# Walking a nanobody across a PASTA domain-containing protein

The starting design was a nanobody against a PASTA domain-containing protein from Amycolatopsis mediterranei.

Target sequence: MTTVIVTAFAIGIFSRNLPPIGEQILRPMPNVVSRDAADAISELNRLGFTVSQLKQVPGPGKPGSVAVEDPSAGTMAVVGQPVTLSVFK

Starting nanobody: EVQLVESGGGLVQPGGSLRLSCAASGVTSSDYQMGWFRQAPGKGREFVATHISLGGRSRTNYADSVKGRFTISRDNAGNSVYLQMNSLRAEDTAVYYCLFQDLVFGPNGQIIEYWGQGTQVTVSS

This is the structural model for those sequences.
């Protein structure tokens, strides 16, 4: 029996990197493609989502604007699941 | 490692005020998000307010239900975020959670979500 496993479950340390535990809520992903990344993150937050990954990609869009969002716009997503934004360089 | 410590919750009458604090340690980035979410019994987590600093620009955003009543602020020197809650209503009753994220662009771009332990706010007469 490892101390790490017991410590994590006994004192809840693992919860610092996870969203609060609660009822699962499904919401459609907003369309944030082409929006400024800060505005996109803010819009996702308003619906209860948080961004778990920020990538930079080359391409023709305005630097700092969202090229791709995952899950894609309109996808029914669980609040708290990973969300990735790819942002133009 | 970032650690978040929340405080300032409690019991207050409708129309009253509370100020929540979230002290962050281990924060080194100039690109970040800090803010507050809340969860009432039997409900999913709900956005309250965030402050984002990214690429030299900042944004502050509030849930429609709290605009004009709540104000988020940050102490730059102490790496603390605050939520001033005025004109409190029964529907504001919830556990309030502090959120922090370093908004790092990198080869993999991984962002770690740091959440506080939660602080209870109860608005009751």
């Amino acid at each position: 029996m490892t101390t790490v496993i017991v410590t994590a479950f006994a004192i809840g340390i693992f919860s610092r990197n996870l969203p609060p535990i609660g009822e699962q809520i499904l919401r459609p992903m907003p369309n944030v493609v082409s929006r400024d990344a800060a505005d996109a993150i803010s819009e996702l937050n308003r619906l209860g989502f948080t961004v778990s990954q920020l990538k930079q990609v080359p391409g023709p869009g305005k630097p700092g604007s969202v090229a791709v969002e995952d899950p894609s716009a309109g996808t029914m997503a669980v609040v708290g699941q990973p969300v990735t934004l790819s942002v133009f360089k | 490692e970032v650690q978040l410590v929340e405080s300032g919750g409690g019991l207050v009458q409708p129309g009253g005020s509370l100020r929540l604090s979230c002290a962050a340690s281990g924060v080194t980035s100039s690109d970040y998000q800090m803010g507050w979410f809340r969860q009432a019994p039997g409900k999913g987590r709900e956005f309250v307010a965030t402050h984002i600093s990214l690429g030299g620009r900042s944004r502050t955003n509030y849930a429609d239900s709290v605009k004009g009543r709540f104000t988020i602020s940050r102490d730059n020197a102490g790496n603390s975020v605050y939520l001033q809650m005025n004109s409190l209503r029964a529907e504001d009753t919830a556990v309030y959670y502090c959120l922090f994220q370093d908004l790092v662009f990198g080869p993999n771009g991984q962002i770690i979500e740091y959440w506080g332990q939660g602080t209870q706010v109860t608005v009751s007469s």

Residues are numbered sequentially along each chain, not by an antibody scheme. Every structure and binding change here was computed, not measured.

The nanobody's CDR2 loop and nearby framework lay against a target helix running from Ala37 to Arg46. Its CDR3 followed the target's Thr50 to Gln56, pairing backbone to backbone with Ser52 and Leu54.

## Across the helix and strand

Trial 1 combined Q33L, I111Y and E113L. The binder's Gln33 and Glu113 had hydrogen-bonded to target Asn45 and Thr50, respectively, while Ile111 lay along target Ser52 to Leu54. Computed binding fell sharply. The complex could not be placed reliably, leaving no contacts to interpret.

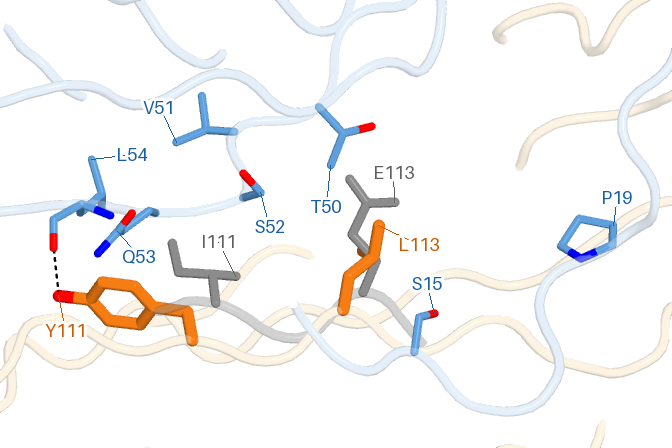
I111Y and E113L near target Thr50 to Leu54, with old side chains gray, new ones orange and target residues blue. Here and below, any dashes link polar atoms that lie close in one sampled model; the description keeps to bonds found in a majority of the models.

In trial 2, R59Q replaced a CDR2 arginine that touched target Ala38 and formed a salt bridge with Asp39. Computed binding held level. Glutamine stayed against Ala38 and hydrogen-bonded to target Ser42, perhaps offsetting the lost charge pair. Arg59 was retained.

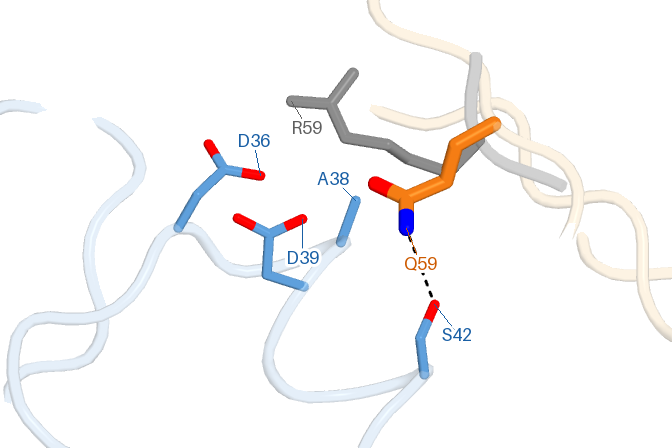
R59Q beside target Ala38, Asp39 and Ser42.

Trial 3 made G109T in CDR3, where glycine had shared a backbone hydrogen bond with target Leu54. Computed binding went up, making this the best design so far. Threonine only grazed target Ser52 and Gln53, and the binder's Gly106 now bonded to Leu54. A less flexible residue may have favored a better loop shape.

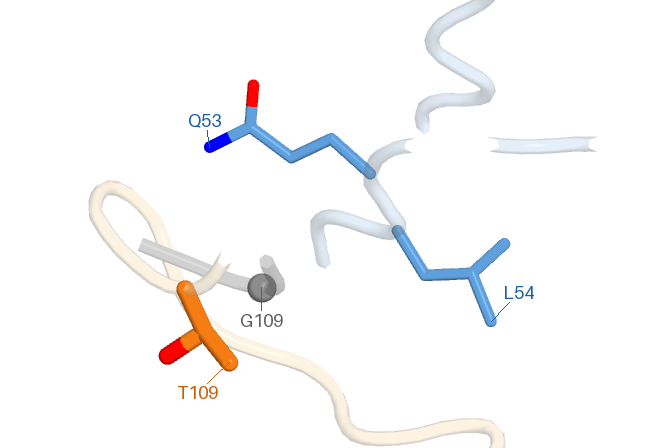
G109T beside target Gln53 and Leu54.

Trial 4 tested R59E, F105V and P107A. The binder's Arg59 now bridged target Asp36 and Asp39, Phe105 rested on target Leu54, Lys55, Gln56 and Val87, and Pro107's backbone bonded to target Gln53. The set lowered computed binding. Alanine kept that bond, but glutamate faced two like charges and valine fell short of Val87; either could have hurt.

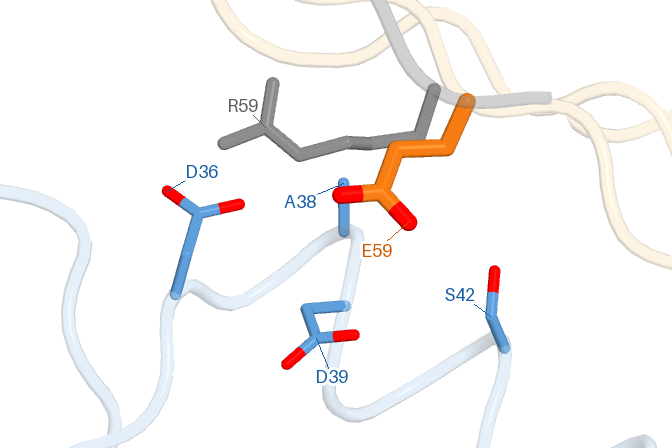
R59E near target Asp36 and Asp39.

Trial 5 introduced Q33V in CDR1, replacing the glutamine bonded to target Asn45. Computed binding rose, and the mutation joined G109T in the best design so far. Valine merely brushed target Ile41 and Asn45. The hydrogen bond was apparently dispensable, though the contacts do not explain the gain.

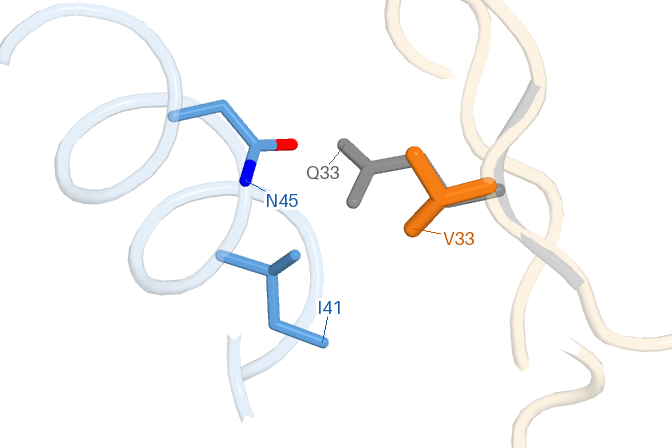
Q33V near target Ile41 and Asn45.

## CDR3 and the target strand

In trial 6, L103F enlarged a binder leucine nestled against target Ile41 and Leu54. A steep drop in computed binding followed. Phenylalanine touched the same pair, but the binder's Phe105 lost target Lys55 and Gln56, suggesting that the ring displaced the loop.

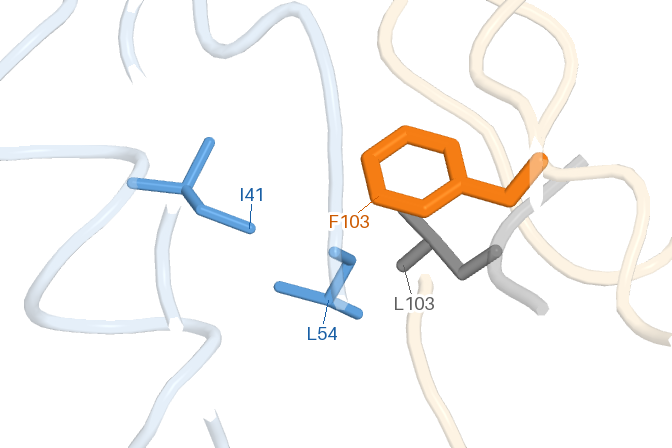
L103F beside target Ile41 and Leu54.

Trial 7, Q110E, changed a binder glutamine that skimmed target Ser52. Computed binding hardly moved, and the mutation was not kept. Glutamate made equally little contact, as might be expected of a peripheral position.

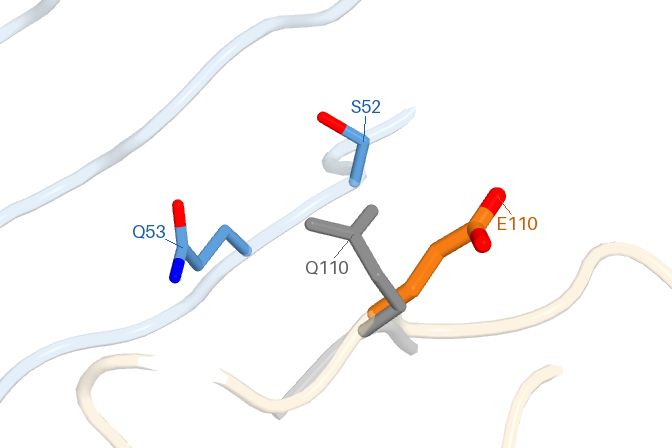
Q110E near target Ser52 and Gln53.

Trial 8 used E113S to shorten the binder glutamate that touched and hydrogen-bonded to target Thr50. Computed binding stayed about the same, and Glu113 remained. Serine only grazed target Asn17 and Thr50, so the original bond probably contributed little.

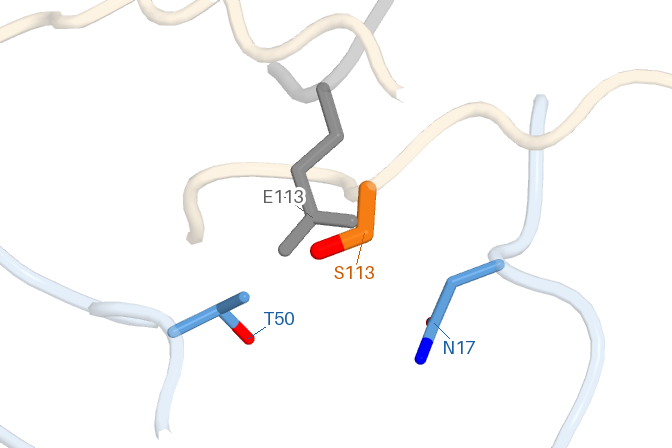
E113S near target Asn17 and Thr50.

Trial 9 made I111W. The binder's isoleucine had lain against target Ser52, Gln53 and Leu54, its backbone paired with Ser52. Computed binding plunged. Tryptophan touched only Ser52, and the backbone bonds from binder residues 106, 107 and 111 disappeared. Its bulk probably pried CDR3 off the strand.

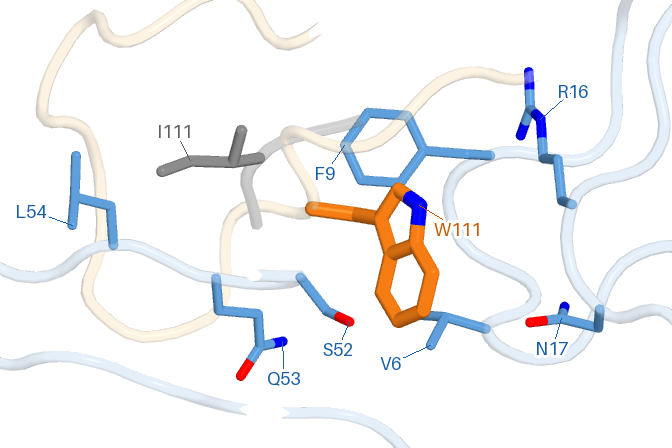
I111W with target Ser52 to Leu54, Arg16 and Asn17.

Trial 10 replaced the same strand-facing isoleucine through I111Y alone. Computed binding went far down. Yet tyrosine kept the backbone pairing, covered target Val51 to Leu54 and added a hydrogen bond to Leu54's backbone. These contacts do not explain the loss, a reminder that more contact need not mean a better fit.

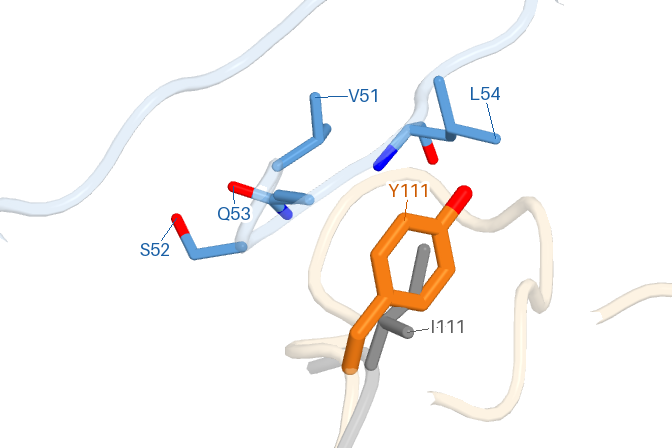
I111Y along target Val51 to Leu54.

Trial 11 joined R59K, T109H and I111T, altering the binder's aspartate-bridging arginine, its lightly engaged Thr109 and its strand-facing isoleucine. Together they cut computed binding heavily. Histidine's backbone bonded to target Gln53, but lysine bridged only Asp39 and threonine touched only Ser52. Reduced coverage of the strand was one plausible cause.

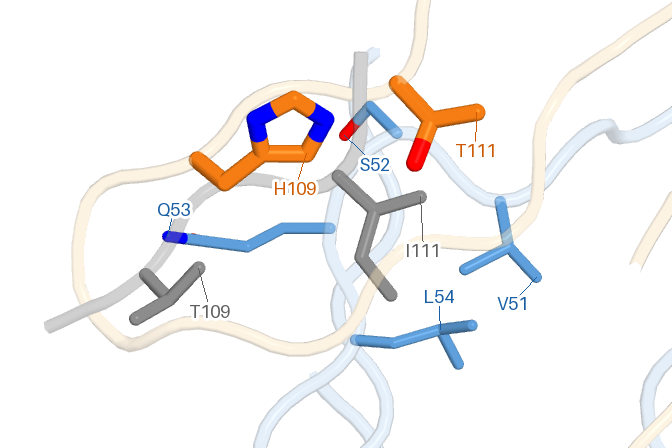
I111T and T109H along target Val51 to Leu54.

In trial 12, L99S changed a leucine at the base of CDR3 that scarcely reached target Thr50. Computed binding dropped a long way. Serine made no lasting target contact, and the binder's Tyr62 and Asp64 let go of target Arg46. Leucine may have supported the nanobody's own structure.

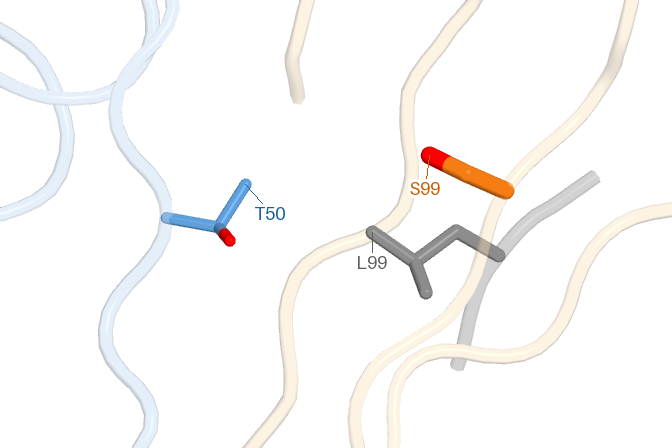
L99S near target Thr50.

Trial 13, L103D, swapped the binder leucine on target Ile41 and Leu54 for aspartate. The result was much lower computed binding. Aspartate found no stable partner, and the binder's Gly106 lost its bond to Leu54. Burying a charge against these nonpolar side chains would probably be costly.

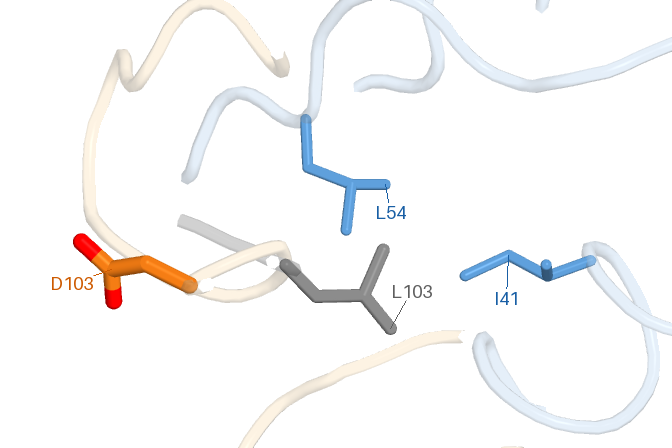
L103D near target Ile41 and Leu54.

## CDR2 and CDR3 around the helix

Trial 14 applied L54Q to the binder's own Leu54, in CDR2, which covered target Ala37 and Ala38. Computed binding declined steeply. Glutamine kept only Ala38, and the Tyr62 and Asp64 bonds to target Arg46 went too. Two alanine methyl groups likely offered little to a polar amide.

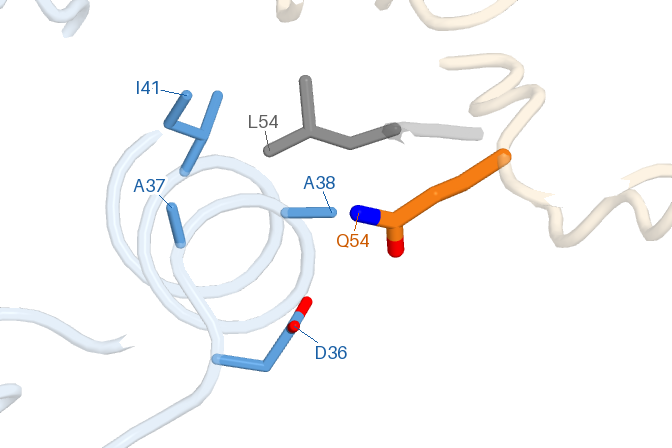
Binder mutation L54Q near target Ala37 and Ala38.

Trial 15 brought together Q101M, G106S and I111L. All three original binder residues had bonded to the target's backbone, at Val51, Leu54 and Ser52 respectively. Computed binding sank far below that of the best design so far. Serine and leucine preserved their backbone bonds, but methionine traded its bond for contact with target Thr50, and leucine shifted from Gln53 toward Val51. The lost bond or altered shape could have been responsible.

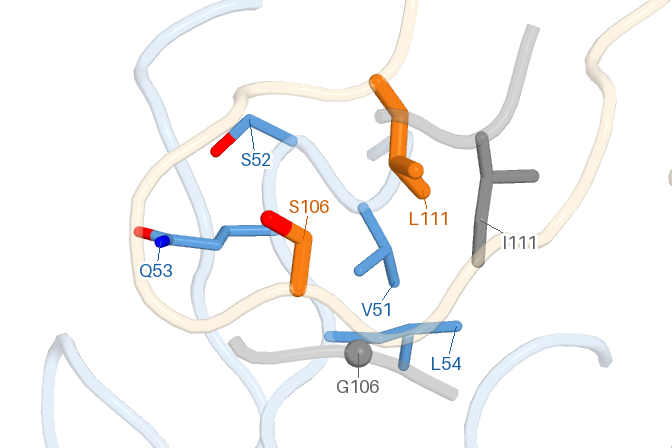
I111L and G106S along target Val51 to Leu54.

Trial 16 comprised R59H, L103I and G106R. The binder's Arg59 had bridged both target aspartates, Leu103 had sat on target Ile41 and Leu54, and Gly106 had bonded to that leucine's backbone. Computed binding went down. Histidine hydrogen-bonded to Asp39, isoleucine only skimmed its partners, and the new arginine had no consistent contact. All three sites seemed to loosen, so none could be singled out.

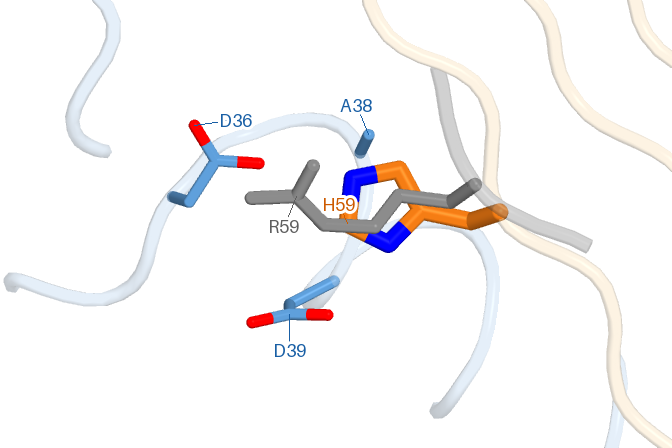
R59H beside target Asp36, Ala38 and Asp39.

Trial 17 made T50L, R57K and R59K in CDR2. The binder's Thr50 had touched target Asn45, Arg57 had bridged Asp36, and Arg59 had bridged Asp36 and Asp39. There was a large fall in computed binding. Leucine still touched Asn45, while each lysine bridged one aspartate. Arginine's broader charged group may span this patch better, or leucine may have fitted poorly.

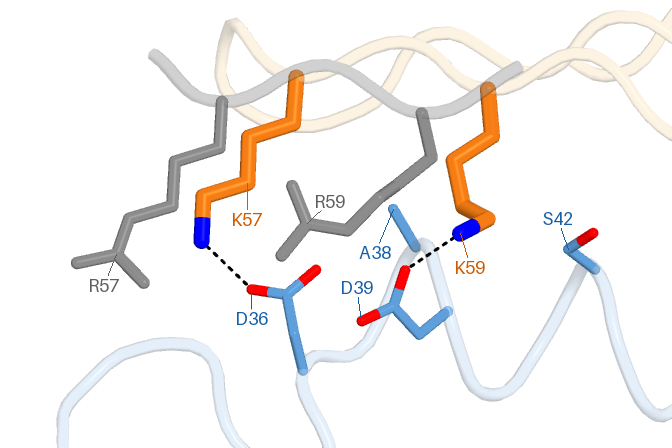
R59K and R57K near target Asp36, Asp39 and Ser42.

Trial 18 combined I52V, P107E and Q110R. The binder's Ile52 had rested on target Ile41 and Ser42, Pro107's backbone had bonded to Gln53, and Gln110 had grazed Ser52. Computed binding climbed, and all three were kept. Valine also reached target Ala38, glutamate kept the backbone bond while adding a salt bridge to Lys55, and arginine remained peripheral. The new charge pair may have helped, but it was never tested alone. The Tyr62 and Asp64 bonds to target Arg46 vanished here too, so they were apparently not essential.

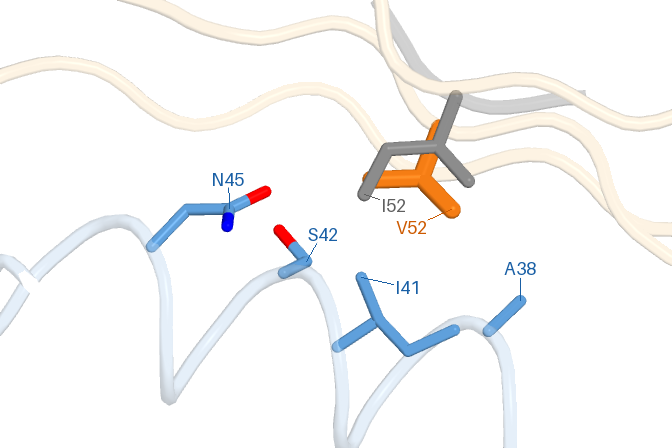
I52V beside target Ala38, Ile41 and Ser42.

## The whole interface

The best design overall came from trial 18 and carried Q33V, I52V, P107E, G109T and Q110R. Its computed binding was far above the start's, with a confidently predicted interface.

Final nanobody: EVQLVESGGGLVQPGGSLRLSCAASGVTSSDYVMGWFRQAPGKGREFVATHVSLGGRSRTNYADSVKGRFTISRDNAGNSVYLQMNSLRAEDTAVYYCLFQDLVFGENTRIIEYWGQGTQVTVSS

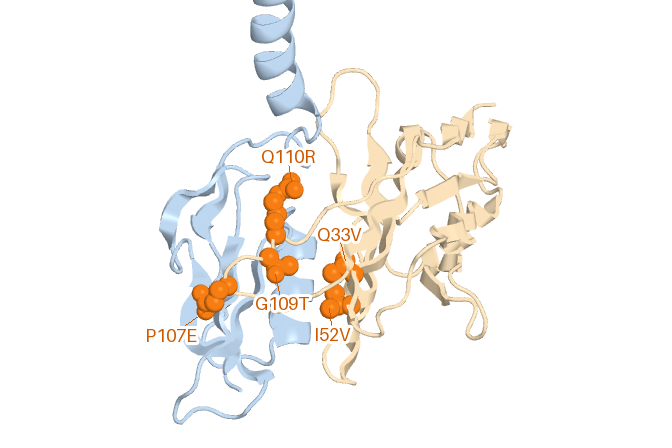
The final complex, with the target pale blue, the binder pale orange and the changed side chains as orange spheres.

The predictions favored aliphatic side chains of the right size on the target's nonpolar patches: binder Leu54 at Ala37, Leu103 against Ile41 and Leu54, and Ile111 along the strand. They also favored keeping Leu99, Thr109 over glycine, and Val33 over glutamine. In the best model, CDR3's backbone paired with target Ser52 and Leu54, Gln101 bonded to Val51, and Phe105 reached Val87.

Around that core, the favored design placed arginines at target Asp36 and Asp39 and a glutamate at Lys55, although a neutral glutamine at binder position 59 was tolerated. Binder positions 110 and 113 looked forgiving. The predictions argued against aromatic rings at binder positions 103 and 111, polar replacements for the leucines at 54, 99 and 103, and, less certainly, an acid facing the target's aspartates.